Mutations at the interface between an antibody Fv and ribonuclease VapC

The starting design was an antibody Fv modelled against ribonuclease VapC from Chromatiales. All structures and binding effects described here were predictions, and experiments might show otherwise. Residues were numbered sequentially along each chain.

Target: MIFLDASAIIYLFEGDVEAQAAVRRALTELYTPGPSSPLAVSALSRLECRIRPLREGNTALLKRYDAFFMDPGLEVITLDTSVIDRAAELRAHQRLRTPHALQAVSLLVANDRGHFVTGGKDFAAVPGLRVRCLWDQK

Starting design: VH: EVQLVESGGGLVQPGGSLKLSCAASGFTFSNHNMNWVRQAPGKGLEWVARIFIWNILGDTYYADSVKDRFTISRDDSKNTAYLQMNNLKTEDTAVYYCARNPDVKTRTLDYWGQGTLVTVSS VL: QTVVTQEPSLTVSPGGTVTLTCGSSTGAVTTGNHANWVQQKPGQAPRGLIGSTSNRFSGTPARFSGSLLGGKAALTLSGVQPEDEAEYYCLLGFDEILVFGGGTKLTVL

Predicted complex (target, then binder):
């Protein structure tokens, strides 16, 4: 499983050529052949990706995000009780903001061997999280 | 036992449209990038388009000669690649082959179909 | 406009050795161009022989070898057989775009 947090999705849709290339390079390097290598996101990312386009009235970008999150090939991980409870535990013991905790735990609950792709810097301290940092590999 | 079978070719007038299909078997289709290559009568090979394993990301690439007229797509549930050809021109007359990449990083083509003929003529 | 250049035709005797070359208008061919050699016999679909410069695909006879030579991709046939008479295309990658050469017609006499 390759998981994109909200920042990685924003890199793909709204980033410059270098940001988009960084995500695509990460996806290519992390890909393993097999029936269990889906692309996954948190349901929270639908919220986070849409805030700025809604504020700016960017209807074209909103349509692109809607098509992405509604695609049946994408695994969208819901914020159920198990994700929320584990994110609360993580936040109690780590200096993470709530969106970051929910993003990280969404992967860990769904697949503890998955790869977490992010443009953020705060995820290195999350126990058991396999982090691929987009800013690390120009 | 790897097989690629193209279909959907035929005679069409200039400005018309066709959709080609490439049915795959004998391998895990979802693990391979897919390509279309064409060959005009008596001419060499021309690469047309390539699609990455996750079409949801829109990772499609085209030769300049077909850009904005042709669209490559895939349906992994049907083990099938497609080429939608719009605004066809007489110079698009060719045998169209589908071909696969052996892995996600390489741009090499190992297995080919038998081709389907597209004729664009008044 | 990127052009990939091959010899238009070559002739070799049975049992002989021949080398086909593949050059790029952008400069020297490197491993990053993923040189791919494709065989096409008259009236038949193309067949991949060699990818990634030197890797023989399954079913490619050992008499076919790929290399880089003098800033070009090269396909060497050692101990040529009559059934090797075909057209040979070189395919090079330039980032996400692929470009075929014009093909080399190999005659075995």
């Amino acid at each position: 499983m390759i998981f994109l947090d909200a920042s990685a999705i924003i890199y793909l849709f709204e980033g410059d050529v270098e940001a988009q290339a960084a995500v695509r390079r990460a996806l290519t390097e992390l890909y393993t052949p097999g029936p269990s290598s889906p692309l996954a996101v948190s349901a929270l990312s639908r919220l986070e990706c849409r805030i700025r386009p809604l504020r700016e009235g960017n209807t074209a970008l909103l349509k692109r995000y809607d098509a992405f999150f509604m695609d049946p090939g994408l695994e969208v991980i819901t914020l159920d009780t198990s994700v929320i409870d584990r994110a609360a535990e993580l936040r109690a013991h780590q200096r993470l903001r709530t969106p970051h905790a929910l993003q990280a735990v969404s992967l860990l609950v769904a697949n503890d061997r998955g790869h977490f792709v992010t443009g953020g810097k705060d995820f290195a301290a999350v126990p058991g999280l396999r982090v691929r940092c987009l800013w690390d590999q120009k | 036992e790897v097989q690629l079978v193209e279909s959907g070719g035929g005679l069409v007038q200039p400005g018309g449209s066709l959709k080609l299909s490439c049915a795959a078997s004998g391998f895990t289709f979802s693990n391979h990038n897919m390509n279309w290559v064409r060959q005009a009568p008596g001419k060499g090979l021309e690469w047309v388009a390539r699609i990455f394993i996750w079409n949801i990301l829109g990772d499609t690439y085209y030769a300049d000669s077909v850009k904005d007229r042709f669209t490559i797509s895939r349906d992994d549930s049907k083990n099938t690649a497609y080429l939608q050809m719009n605004n066809l021109k007489t110079e698009d007359t060719a045998v169209y082959y589908c071909a696969r990449n052996p892995d996600v990083k390489t741009r090499t083509l190992d297995y080919w179909g038998q081709g389907t003929l597209v004729t664009v003529s008044s | 406009q990127t052009v990939v250049t091959q010899e238009p035709s070559l002739t070799v005797s049975p049992g002989g050795t021949v080398t086909l070359t593949c050059g790029s208008s952008t400069g020297a061919v490197t491993t990053g161009n993923h040189a791919n050699w494709v065989q096409q016999k008259p009236g038949q679909a193309p067949r991949g022989l060699i990818g990634s410069t030197s890797n023989r695909f399954s079913g490619t006879p050992a008499r076919f070898s790929g290399s880089l030579l003098g800033g070009k991709a090269a396909l060497t046939l050692s101990g040529v057989q009559p059934e090797d008479e075909a057209e040979y295309y070189c395919l090079l990658g330039f980032d996400e775009i692929l470009v075929f050469g014009g093909g080399t017609k190999l005659t075995v006499l």

The Fv sat on the target through its heavy chain, chiefly CDR-H2. Heavy Trp54, Ile56 and Leu57 covered a largely hydrophobic patch that included target Leu27, Leu39 and Phe68, while heavy Asp59 formed a salt bridge with target Arg24. Heavy Asn31, Ile53, Trp54 and Val104 gathered around target Tyr31, a loop residue.

(1) The first mutant carried heavy Asn55→Pro, at a CDR-H2 position with no stable target contact. Predicted target engagement improved relative to the starting design, and the mutation was kept. Proline made no stable contact either, so contacts did not explain the gain; its ring may have restrained the loop in a suitable shape.

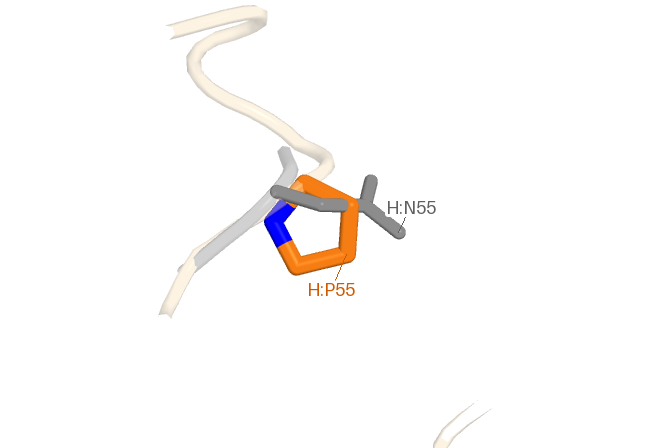
Heavy Asn55→Pro is shown with the old side chain gray and the new one orange; target residues, blue in close-ups, were too distant to draw. Dashes in these pictures mark polar contacts in a single prediction; the description keeps to bonds found in a majority of the models.

(2) Heavy Ser30→Lys in CDR-H1 was combined with heavy Asp59→Tyr in CDR-H2. The serine had grazed target Tyr31 and Gly34, and the aspartate had paired with target Arg24. After these mutations, predicted affinity was much higher, and both were carried forward. The lysine hydrogen-bonded to the backbone of target Pro35. The tyrosine lay against target Leu12, Gln20 and Arg24, hydrogen-bonding to the backbone of the latter two, and heavy Phe52 and Tyr61 also engaged that arginine. Covering this helical surface may have been worth more than the salt bridge, although neither mutation was tested alone.

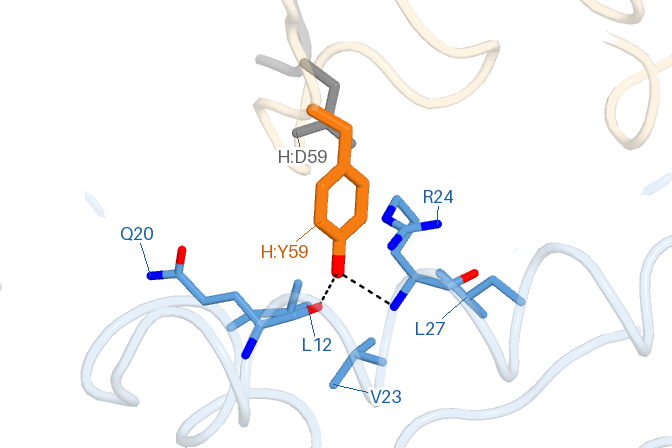
Heavy Asp59→Tyr is shown with target Leu12, Gln20, Val23, Arg24 and Leu27.

(3) Heavy Lys105→Asn altered a CDR-H3 residue that rested on target Thr28. The mutation left the predicted interaction essentially unchanged and was not adopted. Asparagine kept that contact and added a hydrogen bond to the threonine's backbone, which perhaps only repaid the cost of displacing water.

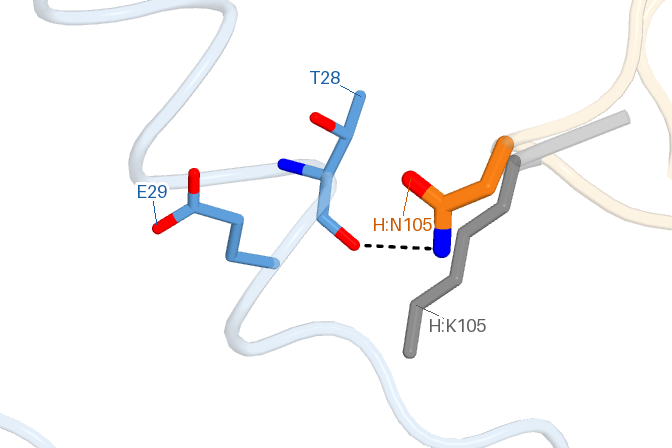
Heavy Lys105→Asn is shown beside target Thr28 and Glu29.

(4) The next mutant paired heavy Asn31→Tyr with heavy Tyr59→Trp. The CDR-H1 asparagine had hydrogen-bonded to target Tyr31 and the Gly34 backbone, while heavy Tyr59 had covered target Leu12, Gln20 and Arg24. With both mutations, the Fv appeared to bind more tightly in the model and became the running best. Heavy Tyr31 rested on target Gly34, and the tryptophan on target Leu12, Val23, Arg24 and Leu27. Heavy Lys105 also reached target Glu29 and the backbone of target Tyr31. Both mutated positions lost hydrogen bonds, so broader hydrophobic burial by the indole was a plausible, though not isolated, cause.

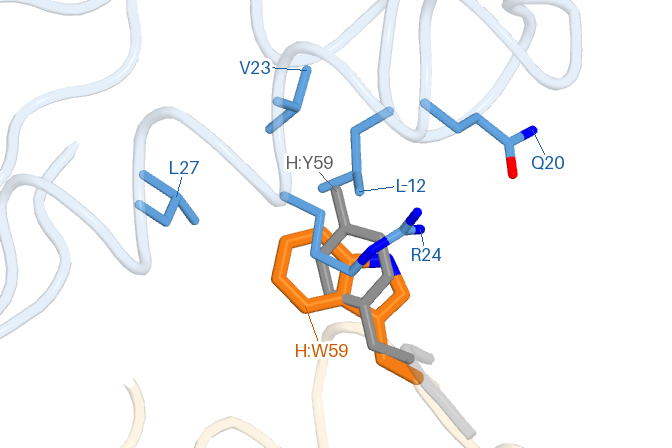
Heavy Tyr59→Trp is shown with target Leu12, Gln20, Val23, Arg24 and Leu27.

(5) Heavy Ile53→Asp in CDR-H2 and Val104→Leu in CDR-H3 replaced two residues that touched target Tyr31. Carrying them, the Fv was predicted to bind far worse than the running best, and both were discarded. It could not be placed reliably, so its contacts were unknown. A charge beside the aromatic ring, or crowding by leucine, might have been responsible.

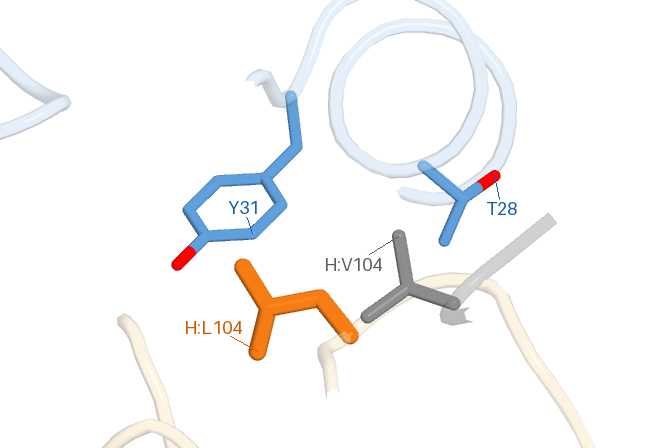
Heavy Val104→Leu is shown with target Thr28 and Tyr31.

(6) Heavy Lys30→Thr came with heavy Ile56→Ala. By now the lysine had no persistent contact, whereas the CDR-H2 isoleucine lay against target Phe68 and Asp71. Modelling suggested that the Fv roughly retained its affinity, and the running best stood. Threonine only brushed target Tyr31, and alanine kept both of the isoleucine's partners, suggesting that neither larger side chain was essential.

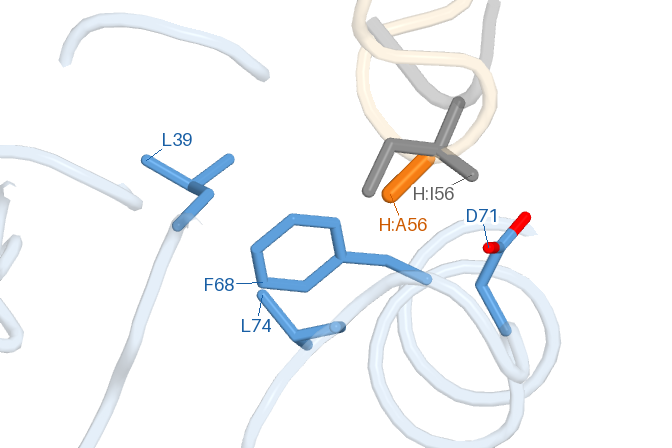
Heavy Ile56→Ala is shown with target Leu39, Phe68, Asp71 and Leu74.

(7) Heavy Ile56→Ala was then made alone, again shortening the side chain facing target Phe68 and Asp71. Predicted engagement was comparable to that of the running best, which was retained. Both contacts survived, although heavy Lys105 lost its backbone hydrogen bond to target Tyr31. The isoleucine's extra carbons apparently contributed little.

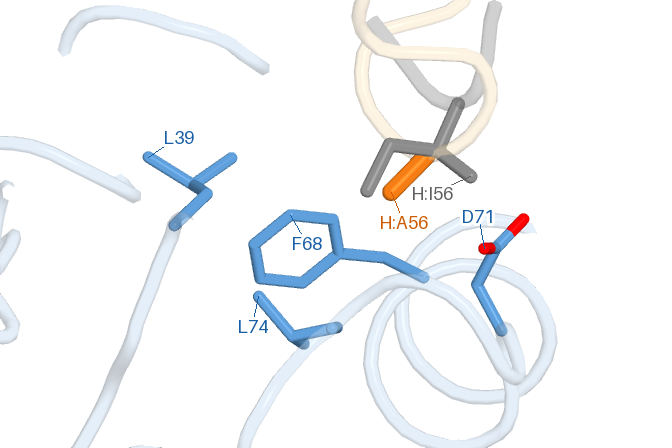
The single mutation heavy Ile56→Ala is shown near target Leu39, Phe68, Asp71 and Leu74.

(8) Heavy Ile56→Phe placed an aromatic ring at the same contact with target Phe68 and Asp71. After this mutation, computed affinity was much lower, and isoleucine was kept. The Fv shifted, bringing the phenylalanine onto target Leu27, Thr28 and Tyr31. Heavy Trp54 lost target Leu27 and Tyr31, and heavy Phe52 lost target Arg24. The ring probably did not fit the original site.

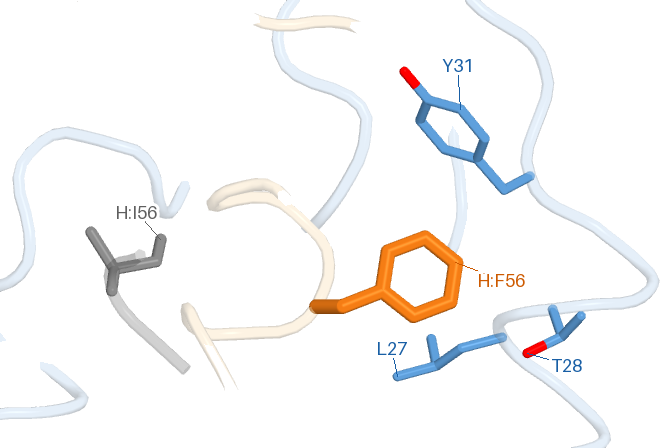
Heavy Ile56→Phe is shown with target Leu27, Thr28 and Tyr31, the old binder superimposed on the new pose.

(9) Heavy Ile56→Thr and Leu57→Asn changed CDR-H2 neighbours, the first touching target Phe68 and Asp71, the second target Leu12 and Leu39. The pair greatly weakened the predicted interaction and was rejected. No dependable binding geometry emerged. Since alanine had been tolerated at heavy position 56, losing the hydrophobic leucine seemed the likelier cause, but threonine could not be excluded.

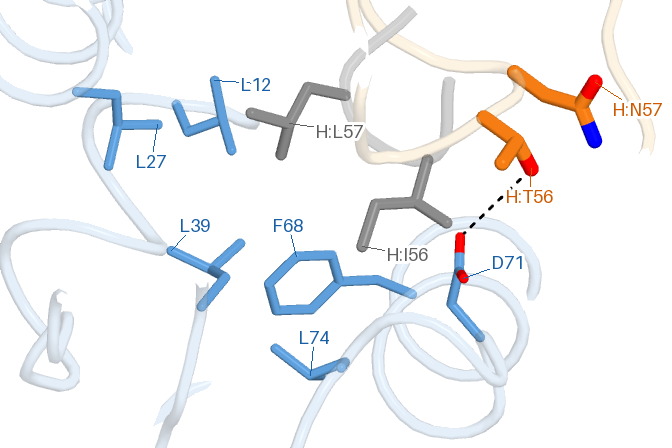
Heavy Ile56→Thr and Leu57→Asn are shown with target residues including Leu12, Leu39, Phe68 and Asp71.

(10) Heavy Tyr31→Trp was joined by heavy Trp59→Thr. The tyrosine had touched target Gly34, and the original tryptophan target Leu12, Val23, Arg24 and Leu27. With these mutations, the modelled Fv appeared to bind far less tightly, and neither was kept. Its placement was too uncertain to assign contacts. Threonine was probably too small to cover the helical patch, though added bulk in CDR-H1 may also have interfered.

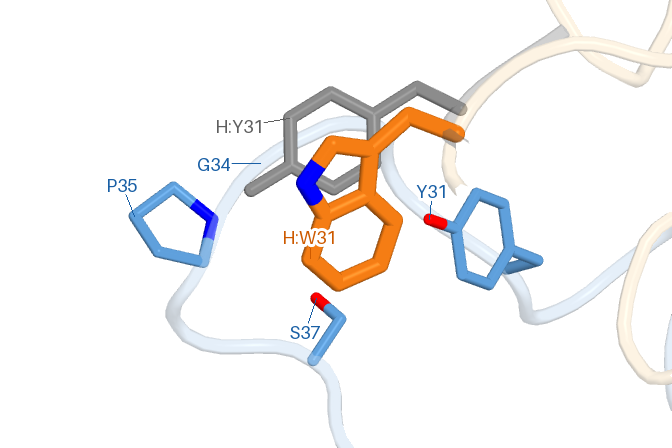
Heavy Tyr31→Trp is shown with target Tyr31, Gly34, Pro35 and Ser37.

(11) Heavy Ile56→Lys and Leu57→Val replaced the isoleucine on target Phe68 and Asp71 and the leucine on target Leu12 and Leu39. Carrying both, the Fv was expected to bind much worse than the running best and was set aside. Lysine touched target Asp71 without forming a salt bridge, and valine met target Leu12 and Phe68 but not Leu39. An unpaired charge and a shorter hydrophobic reach could each have been costly.

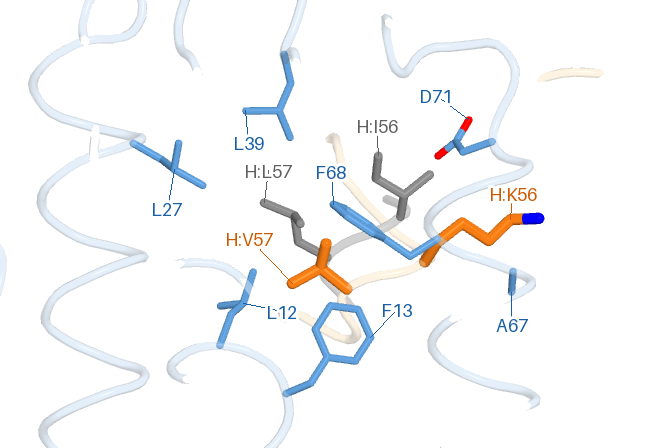
Heavy Ile56→Lys and Leu57→Val are shown with target residues including Leu12, Leu39, Phe68 and Asp71.

(12) Heavy Tyr31→Asp and Trp59→Asp put carboxylates where rings had met target Gly34 and the patch around target Arg24, respectively. Modelling suggested a large loss of affinity, and the running best stood. Heavy Asp31 hydrogen-bonded to target Tyr31 and touched target Pro33. Heavy Asp59 regained its salt bridge but left target Leu12, Val23 and Leu27, while heavy Phe52 and light Glu96 ceased packing against target Arg24. The ion pair apparently could not replace the hydrophobic cover, although the two mutations were not separated.

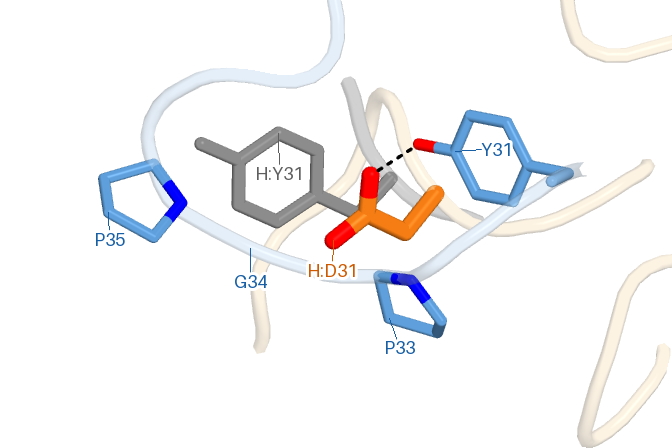
Heavy Tyr31→Asp is shown with target Tyr31, Pro33, Gly34 and Pro35.

(13) Heavy Tyr31→Glu was paired with heavy Phe52→Tyr. The old tyrosine had rested on target Gly34, and the CDR-H2 phenylalanine on target Arg24 and Thr28. Predicted engagement improved, making this mutant the running best. Glutamate lay along target Tyr31 and Pro33 and hydrogen-bonded to the Gly34 backbone, while heavy Tyr52 kept the phenylalanine's contacts. A closer fit to the target loop may have helped, but so may the added hydroxyl.

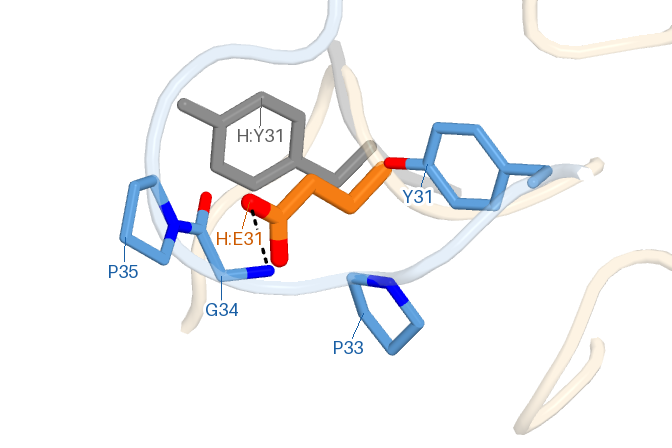
Heavy Tyr31→Glu is shown with target Tyr31, Pro33, Gly34 and Pro35.

(14) Heavy Ile56→Leu and Trp59→Asp altered the contact with target Phe68 and Asp71 and that with target Leu12, Val23, Arg24 and Leu27. After these mutations, predicted affinity was far lower, and both were dropped. Aspartate again paired with target Arg24, but the Fv shifted. Leucine moved onto target Leu27 and Thr28, heavy Trp54 moved towards target Asp71 and Leu74, and heavy Tyr52 lost both its partners. Removing the indole may have freed the loop to slide, with leucine's different branching possibly contributing.

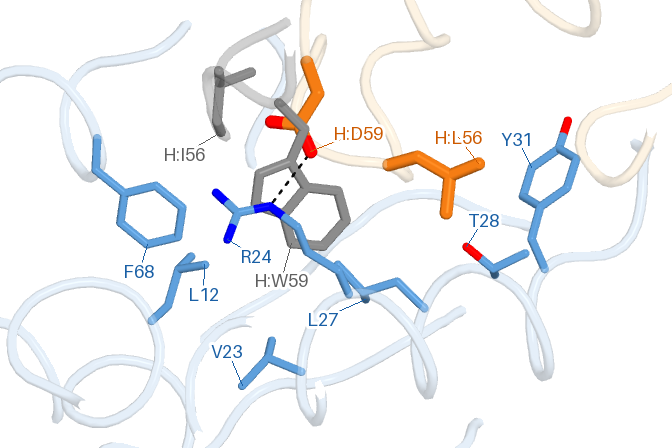
Heavy Trp59→Asp and Ile56→Leu are shown with target residues including Leu12, Arg24, Leu27 and Thr28.

The best design overall was mutant 13, which carried heavy Ser30→Lys, Asn31→Glu, Phe52→Tyr, Asn55→Pro and Asp59→Trp. It was predicted to bind far better than the starting design, through a confidently modelled interface.

Final design: VH: EVQLVESGGGLVQPGGSLKLSCAASGFTFKEHNMNWVRQAPGKGLEWVARIYIWPILGWTYYADSVKDRFTISRDDSKNTAYLQMNNLKTEDTAVYYCARNPDVKTRTLDYWGQGTLVTVSS VL: QTVVTQEPSLTVSPGGTVTLTCGSSTGAVTTGNHANWVQQKPGQAPRGLIGSTSNRFSGTPARFSGSLLGGKAALTLSGVQPEDEAEYYCLLGFDEILVFGGGTKLTVL

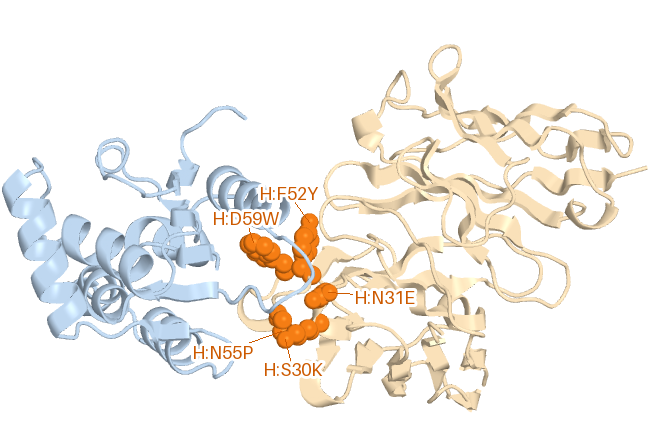
The final complex is shown with the target pale blue, the binder pale orange and the side chains that differ from the start as orange spheres.

Overall, the predictions favored a hydrophobic CDR-H2: a large aromatic residue at heavy position 59 over target Leu12, Val23 and Leu27, with heavy Trp54 and Leu57 reaching target Leu39. Target Arg24 was best accommodated by heavy Tyr52, Trp59 and Tyr61, with light Glu96 supplying the salt bridge. Around target Tyr31, the preferred design had nonpolar heavy Ile53 and Val104, and a glutamate at heavy position 31 that reached the loop backbone. Proline was favored at heavy position 55, and position 56 accepted isoleucine or alanine. The predictions disfavored phenylalanine at heavy position 56 and, on the evidence of paired mutations only, small polar or acidic residues at 59, shorter or polar ones at 57, lysine, threonine or leucine at 56, and aspartate at 53 together with leucine at 104.